The target is a bacterial gamma-glutamylcyclotransferase.

Target sequence: MANEFIFVYGTLRKGVNSFMSHLLVSHAEYLCEGSIQARLYEVDGYPGAVQSEDPYDTVIGEVYKTGQAATLFQNLDEYEECTINFQTPHEYTRKKITVKLADSTTVSASTYLFNHDVSTLHRIRSGDYLKR

Starting minibinder sequence: MTEEERGRLERMLAKLDRLFAFLELEGLRPEYEVDGLDVTVTIRPSSPRWAGVSPRRFELSFNTRDTNKREVKTYIMGYLLSLRAQV

Predicted structure:
Amino acid sequence: MANEFIFVYGTLRKGVNSFMSHLLVSHAEYLCEGSIQARLYEVDGYPGAVQSEDPYDTVIGEVYKTGQAATLFQNLDEYEECTINFQTPHEYTRKKITVKLADSTTVSASTYLFNHDVSTLHRIRSGDYLKR
Amino acid sequence: MTEEERGRLERMLAKLDRLFAFLELEGLRPEYEVDGLDVTVTIRPSSPRWAGVSPRRFELSFNTRDTNKREVKTYIMGYLLSLRAQV
């Protein structure tokens, strides 16, 4: 089984300590911090990131490596309500995105991107949910 | 109740309705009761697939001023995952 990467920028980060963050660490190994080219918004006590064409827009997060991708993503997709059993439009979609690592290299990682209109939401300008 | 509080309550209940539809597909019987801004969710197994699981009743009471949709979902999905681990 090839290893896959996941990038988490919100309630799954280590500082949040939720049941689902514990599920993440039981199926994946923390590697490092990373960033994506995106904007971060306050949704309703939890964040949403949307991709940006501006290379200065940055969202900070954590990169994990998993050898149990099928199981991990099955559980996370259900938690993020983006499976077929949830009505559309889904609030988040899982997509692969380029993550810039601390050593300036990149990896392709799955992340849950916000899929609703952000025009009325407050932008978290730091790009870091833990420093909002 | 303020207009902001009413709006927050209505969004929470809409979220619960959507999650409840999913839980029913999973063979659970979810319900809620509302008293002002306080909401109580009760979930019981309803399918034979859940025979023998414990606990057979999940209850969560919360105030919509203090609890967001993701927090409620986390508790509810935690219960479902705990049931799945037993079968």
């Amino acid at each position: 089984m090839a290893n896959e990467f996941i990038f988490v920028y919100g309630t799954l980060r280590k500082g949040v300590n939720s049941f689902m963050s514990h599920l993440l660490v039981s199926h994946a190994e923390y590697l490092c911090e990373g960033s994506i080219q995106a904007r971060l918004y306050e949704v309703d006590g939890y964040p949403g990131a949307v991709q940006s064409e501006d290379p200065y827009d940055t969202v900070i997060g954590e990169v994990y490596k998993t050898g149990q991708a099928a199981t991990l993503f099955q559980n996370l997709d259900e938690y993020e309500e983006c499976t077929i059993n949830f009505q559309t439009p889904h609030e988040y979609t899982r997509k692969k995105i380029t993550v810039k690592l601390a050593d300036s290299t990149t990896v392709s990682a799955s992340t849950y991107l916000f899929n609703h209109d952000v025009s009325t939401l407050h932008r978290i300008r730091s790009g870091d949910y833990l420093k909002r | 109740m303020t207009e902001e509080e009413r709006g927050r309550l209505e969004r929470m209940l809409a979220k619960l309705d959507r999650l409840f539809a999913f839980l029913e597909l999973e063979g659970l019987r979810p319900e809620y009761e509302v008293d002002g801004l306080d909401v109580t969710v009760t979930i019981r197994p309803s399918s034979p697939r859940w025979a023998g699981v414990s606990p057979r009743r999940f209850e969560l009471s919360f105030n919509t001023r203090d609890t967001n949709k993701r927090e409620v979902k986390t508790y509810i999905m935690g219960y479902l995952l705990s049931l799945r681990a037993q079968v």

All structures and binding outcomes here are computed predictions, and none has been measured in an experiment.

What does K15D/L25F/K73I do to the starting design? In the binder's first helix, Lys15 forms a salt bridge with target Glu81 and Leu25 rests against target Asn85. In its second helix, Lys73 also pairs with Glu81, and lies along target Tyr79 while hydrogen bonding to its backbone. The variant is predicted to bind worse, so the starting design remains the current lead. Phe25 and Ile73 keep the old packing partners, but Asp15 has no lasting contact, and the lysines' polar bonds are gone. Losing positive charge near Glu81 may be responsible, though no single mutation can be blamed.

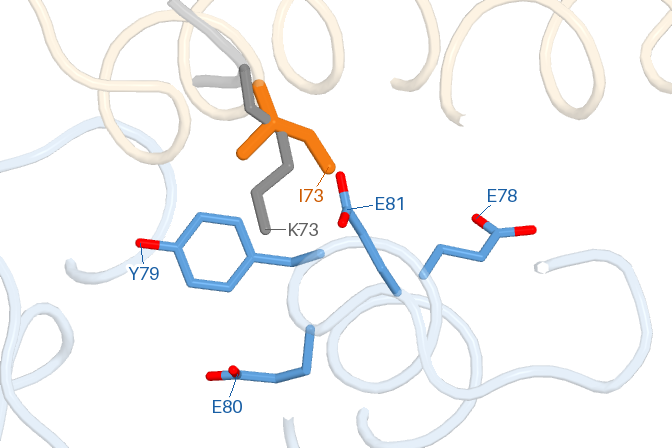
K73I beside target Glu78, Tyr79, Glu80 and Glu81, with the old side chain in gray, the new one in orange and target residues in blue. Dashes in these pictures mark polar contacts in a single prediction; the text follows the consensus of the predictions, so the two can differ.

How does F22V fare? Phe22, in the binder's first helix, lies against target Glu78, Asn85 and Phe86. This variant comes out far behind in the prediction and is dropped. The model cannot place it on the target with confidence, which suggests that valine is too small to cover the patch spanned by the ring.

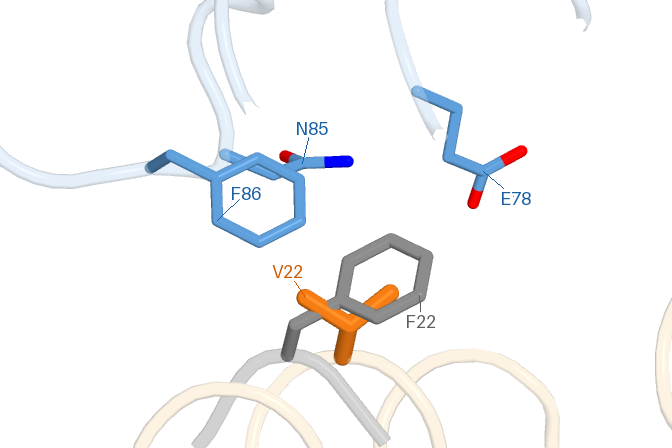
F22V with target Glu78, Asn85 and Phe86.

What happens with R18M? The binder's Arg18 reaches from the first helix to form a salt bridge with target Glu81. The variant is predicted to bind better and becomes the current lead. Met18 settles against target Phe86. Elsewhere, binder Asn68 gains a hydrogen bond to the backbone of target Asp44 and binder Arg70 gains one to target Thr11, while binder Lys73 loses its salt bridge. Methionine suits an aromatic neighbor, but the benefit could also come from these wider adjustments.

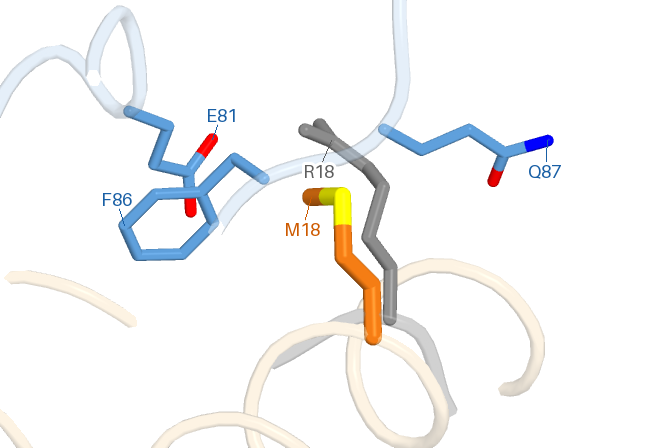
R18M near target Glu81, Phe86 and Gln87.

What is the effect of M77F/L80Y/L81F in the binder's second helix? Met77 lies against target Glu78 and Tyr79, Leu80 has no consistent partner, and Leu81 touches target Phe19. The variant comes out ahead in the prediction, and all three mutations join R18M in the current lead. Phe77 keeps the same neighbors, Tyr80 grazes Glu78, and Phe81 spreads across target Phe19, Met20, Leu23 and Asn75. Binder Arg84 adds a hydrogen bond to Asn75, though binder Met18 leaves target Phe86. Fuller coverage of a largely hydrophobic patch is a plausible reason, but this variant does not separate the three contributions.

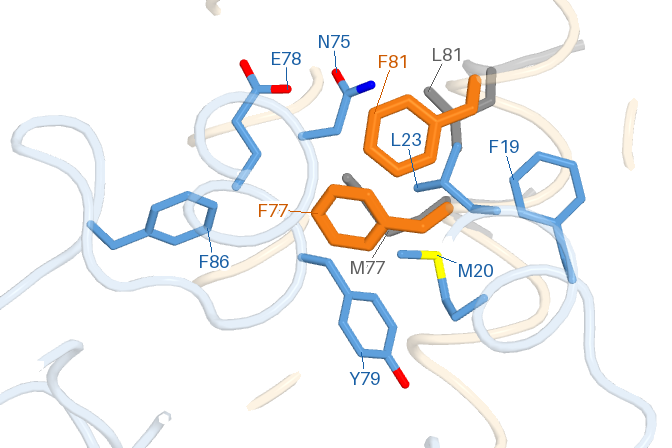
L81F and M77F among target Phe19, Met20, Leu23, Asn75, Glu78 and Tyr79.

How does the design respond to N68R? Asn68, in the loop just before the binder's second helix, hydrogen bonds to the backbone of target Asp44 and touches both that residue and target Tyr46. By the model, the variant is far less likely to bind, and Asn68 stays. No reliable binding arrangement emerges. Arginine may be too long for a site so close to the target backbone, even with an acidic residue nearby.

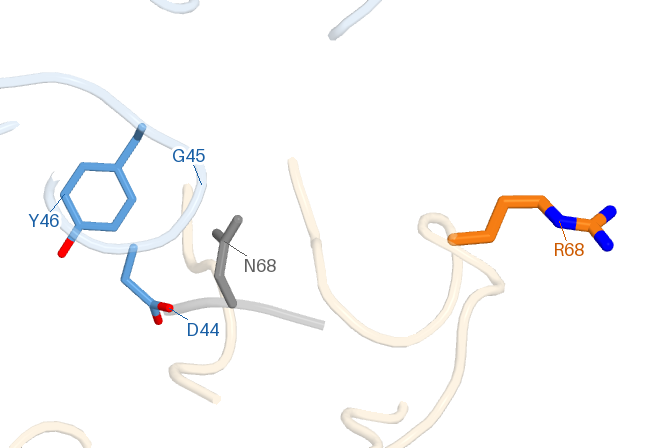
N68R overlaid on the earlier design's pose, with target Asp44, Gly45 and Tyr46.

What about K69Y, one residue along? At the start of the binder's second helix, Lys69 only brushes target Asp44 and Tyr46 in the current lead. The mutation is predicted to be helpful and is carried forward. Tyr69 lies against target Glu81 and hydrogen bonds to it. Binder Lys15 switches its salt bridge from Glu81 to target Glu91, binder Arg11 pairs with Asp44, and binder Asn68 moves its hydrogen bond to the backbone of target Gly45. The gain probably reflects a loosely engaged position finding a partner, together with the rearrangement around it.

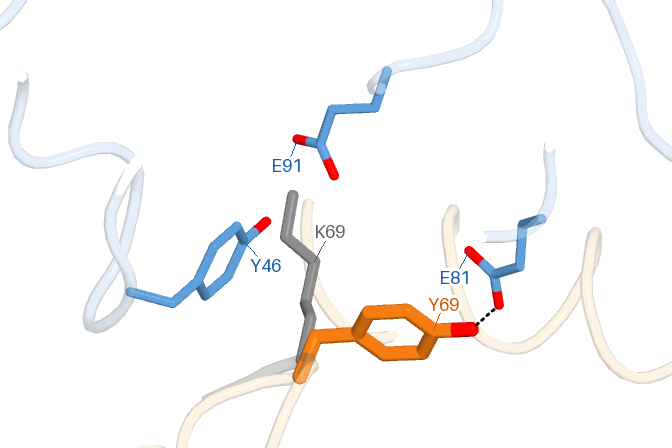
K69Y with target Tyr46, Glu81 and Glu91.

Where does Y80W leave the design? Tyr80, in the binder's second helix, makes only glancing contact with target Glu78. The variant is a far poorer predicted binder and is set aside. The model finds no dependable placement for it. Tryptophan's bulk might be hard to accommodate, but the faint contact at this position does not explain so large an effect.

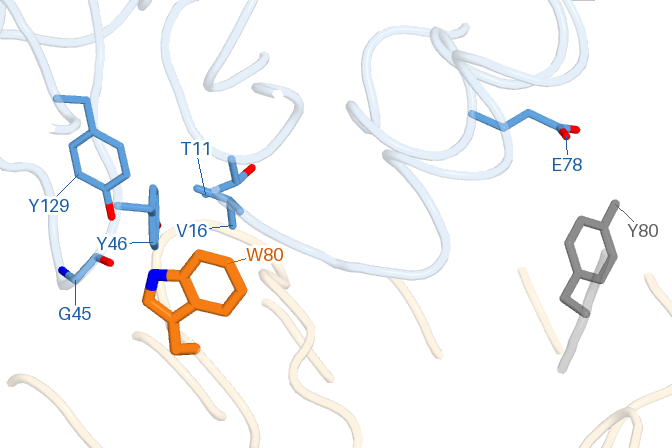
Y80W superimposed on the earlier design's pose, with target residues including Thr11, Tyr46 and Glu78.

What does F81V change? The binder's Phe81 now covers target Phe19, Met20 and Asn75. With valine there, the design is predicted to bind much worse, so Phe81 is retained. Val81 just reaches Asn75, and in the binder's first helix both Phe22 and Leu25 come away from target Asn85. A large hydrophobic side chain here seems to fill the local patch and help seat the neighboring helix too.

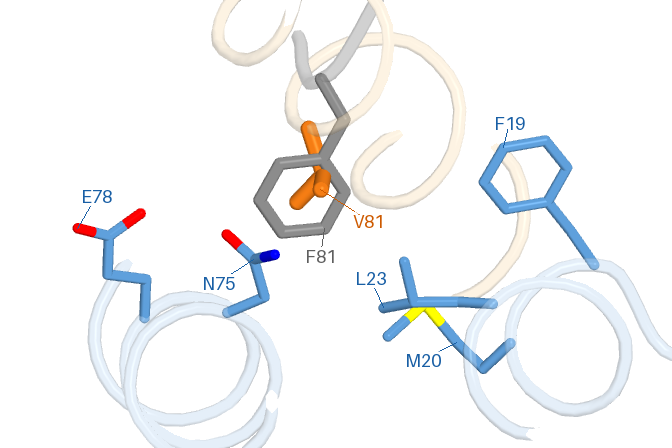
F81V facing target Phe19, Met20, Leu23, Asn75 and Glu78.

How does the combination R11N/F22L/K73I perform? Binder Arg11, in the first helix, pairs with target Asp44, and binder Phe22 covers target Glu78, Asn85 and Phe86. Binder Lys73 holds target Tyr79 and, in the current lead, again has its salt bridge with target Glu81. The variant falls far behind in the prediction, and none of its mutations is kept. Its position on the target is uncertain. Removing positive charges and an aromatic ring together probably costs both attraction and packing, although the share of each is unknown.

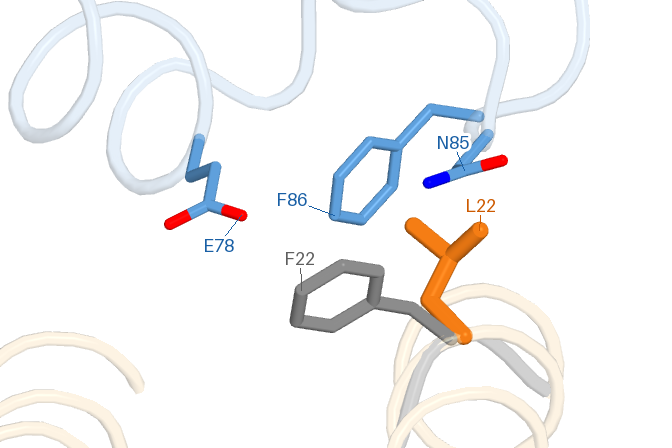
F22L laid onto the earlier design's pose, beside target Glu78, Asn85 and Phe86.

What comes of adding a hydroxyl group with F77Y? The binder's Phe77 rests on target Glu78 and Tyr79. Predicted binding is about the same, and the current lead keeps phenylalanine. Tyr77 preserves the packing, extends it to target Glu81, and hydrogen bonds to Glu81 and the backbone of Glu78. These bonds may only repay the cost of taking polar groups out of water.

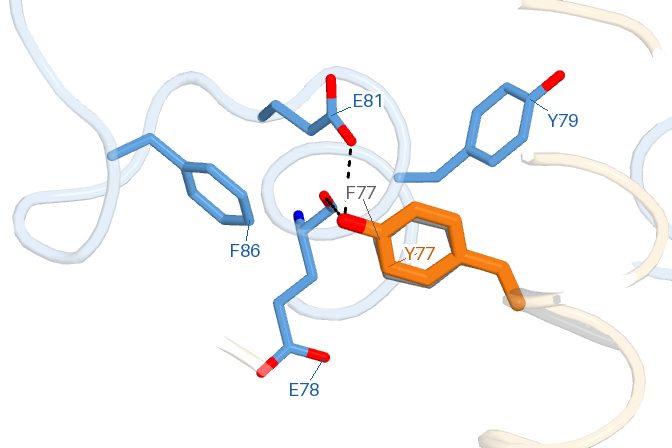
F77Y with target Glu78, Tyr79, Glu81 and Phe86.

How does N68L affect the binder's loop? Asn68 now touches target Gly45 and Tyr46 and hydrogen bonds to the Gly45 backbone. The mutation is predicted to be very harmful and is not adopted. Leu68 makes no sustained contact with the target, and binder Phe81 loses target Phe19. Leucine is close to asparagine in size, so its inability to form a side-chain hydrogen bond is a likely cause.

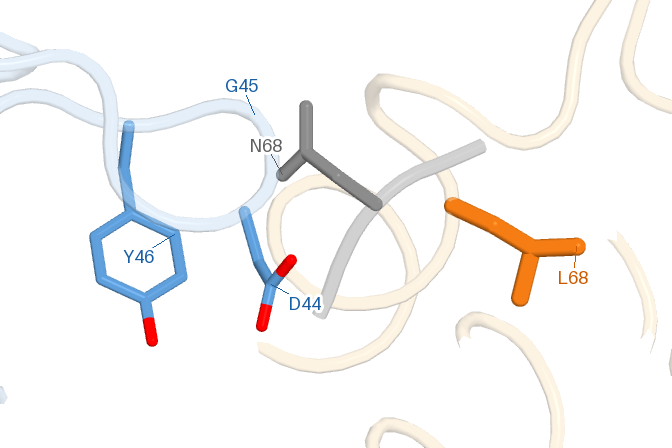
N68L next to target Asp44, Gly45 and Tyr46.

What if M18R restores the original arginine? In the current lead, binder Met18 lies against target Glu81 and Phe86. The variant comes out roughly level in the prediction, so Met18 stays. Arg18 merely skims target Gln87 and does not regain its old salt bridge. Methionine's earlier advantage apparently depends on the surrounding sequence, which has since changed.

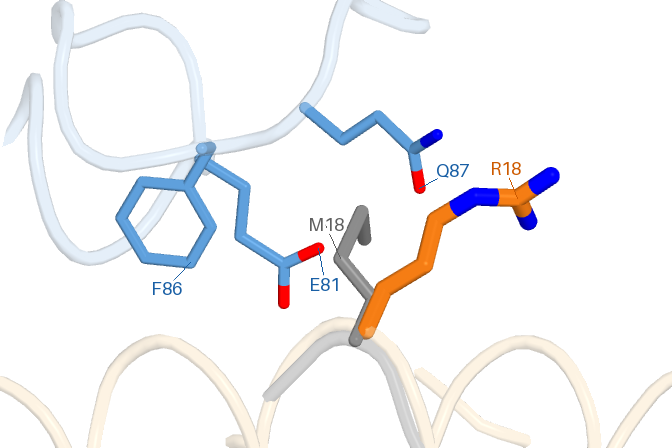
M18R beside target Glu81, Phe86 and Gln87.

And what does a branched side chain do there, in M18I? The mutation again replaces the binder methionine that touches target Glu81 and Phe86. It is predicted to be harmless but brings no clear gain, and the current lead is unchanged. Ile18 leans on target Gln87 instead. With methionine, arginine and isoleucine faring alike, this position appears to carry little of the interface in this design.

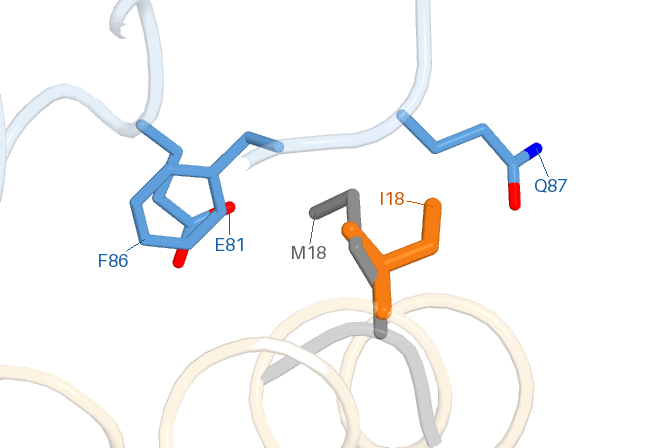
M18I with target Glu81, Phe86 and Gln87.

What follows from R70M? Arg70, early in the binder's second helix, sits among target Thr11, Tyr46 and Tyr79, hydrogen bonds to Thr11 and forms a salt bridge with target Glu80. The model makes this variant much less likely to bind, and Arg70 remains. No well-defined complex is predicted. Methionine offers a long nonpolar chain but lacks arginine's charged, hydrogen-bonding tip, which is probably what this site needs.

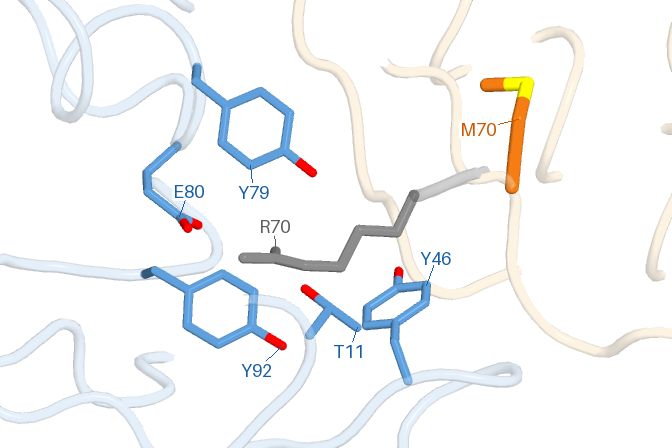
R70M overlaid on the earlier design's pose, among target Thr11, Tyr46, Tyr79, Glu80 and Tyr92.

How does N68V compare with the current lead? It replaces the binder asparagine that bonds to the backbone of target Gly45 and touches target Tyr46. The variant is a much poorer predicted binder and is discarded. Val68 makes only faint contact with target Asp44 and Gly45, and binder Lys73 loses its salt bridge with target Glu81. Taken with the arginine and leucine variants, this suggests that the position needs a side chain both compact and polar.

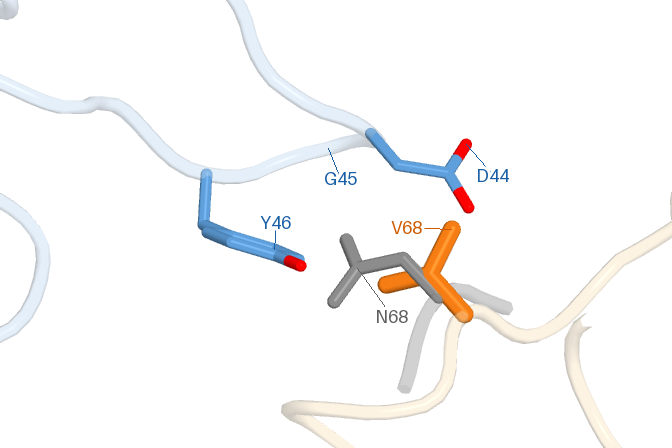
N68V near target Asp44, Gly45 and Tyr46.

What does the model make of T74Y? Thr74, in the binder's second helix, hydrogen bonds to target Tyr79. Binding is predicted to be far worse, so threonine is kept. Tyr74 reaches target Phe19, but the hydrogen bond is gone and binder Arg70 no longer packs against target Thr11. The large ring may disturb a close fit that the new hydrophobic contact cannot make up for.

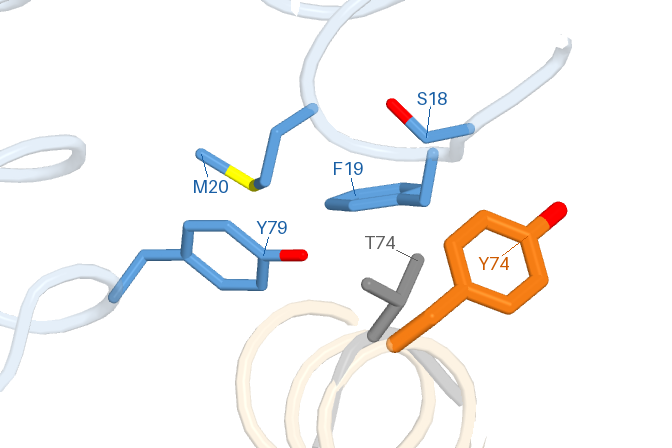
T74Y with target Ser18, Phe19, Met20 and Tyr79.

What is the result of K73M alone? The binder's Lys73 lies along target Tyr79, hydrogen bonds to its backbone and pairs with target Glu81. The variant comes out far behind in the prediction and is not kept. The model cannot settle on how it meets the target. Methionine roughly preserves lysine's shape, so the charged amino group is the likely missing piece. This also fits the poorer predictions for both variants containing K73I.

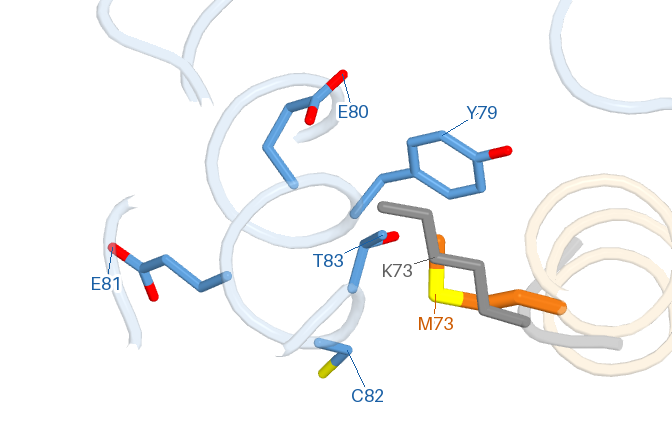
K73M superimposed on the earlier design's pose, with target residues including Tyr79, Glu80 and Glu81.

The best design overall carries R18M/K69Y/M77F/L80Y/L81F. It is predicted to bind far better than the starting design, and its interface is modelled with confidence.

Final sequence: MTEEERGRLERMLAKLDMLFAFLELEGLRPEYEVDGLDVTVTIRPSSPRWAGVSPRRFELSFNTRDTNYREVKTYIFGYYFSLRAQV

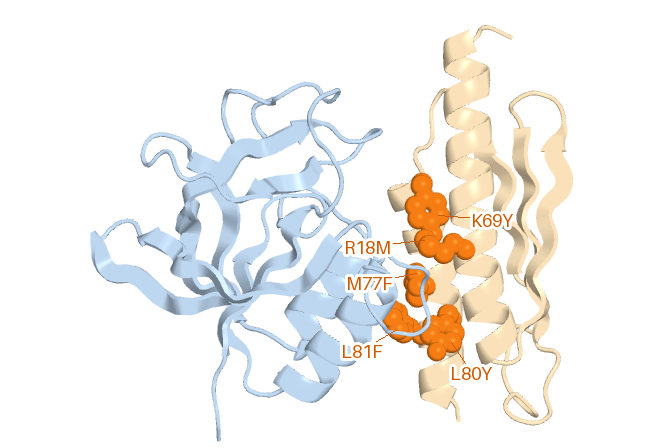
The whole final complex, with the target in pale blue, the binder in pale orange and the side chains changed by R18M/K69Y/M77F/L80Y/L81F as orange spheres.

Against this target, the predictions favor a binder that meets the acidic stretch from target Glu78 to Glu81 with positive charges and hydrogen bond donors. The binder's second helix supplies most of them: Arg70 for target Glu80 and Thr11, Lys73 for target Glu81 and the Tyr79 backbone, Tyr69 for Glu81, and the small Thr74 for Tyr79. Just before that helix, the compact, polar Asn68 is favored against the target backbone at Gly45. Binder Arg8, Arg11, Lys15 and Arg84 add salt bridges in the model, though none is tested alone.

The predictions also favor aromatic packing beside these polar contacts. Binder Phe22 covers target Glu78, Asn85 and Phe86, binder Phe81 covers target Phe19, Met20 and Asn75, and either phenylalanine or tyrosine serves at binder position 77. Binder position 18 is tolerant in the final design, accepting methionine, isoleucine or arginine. The binder changes to avoid, by the model, are shrinking Phe22 or Phe81 to valine, removing the charge of Arg70 or Lys73, making position 68 long or hydrophobic, and introducing tyrosine at 74 or tryptophan at 80.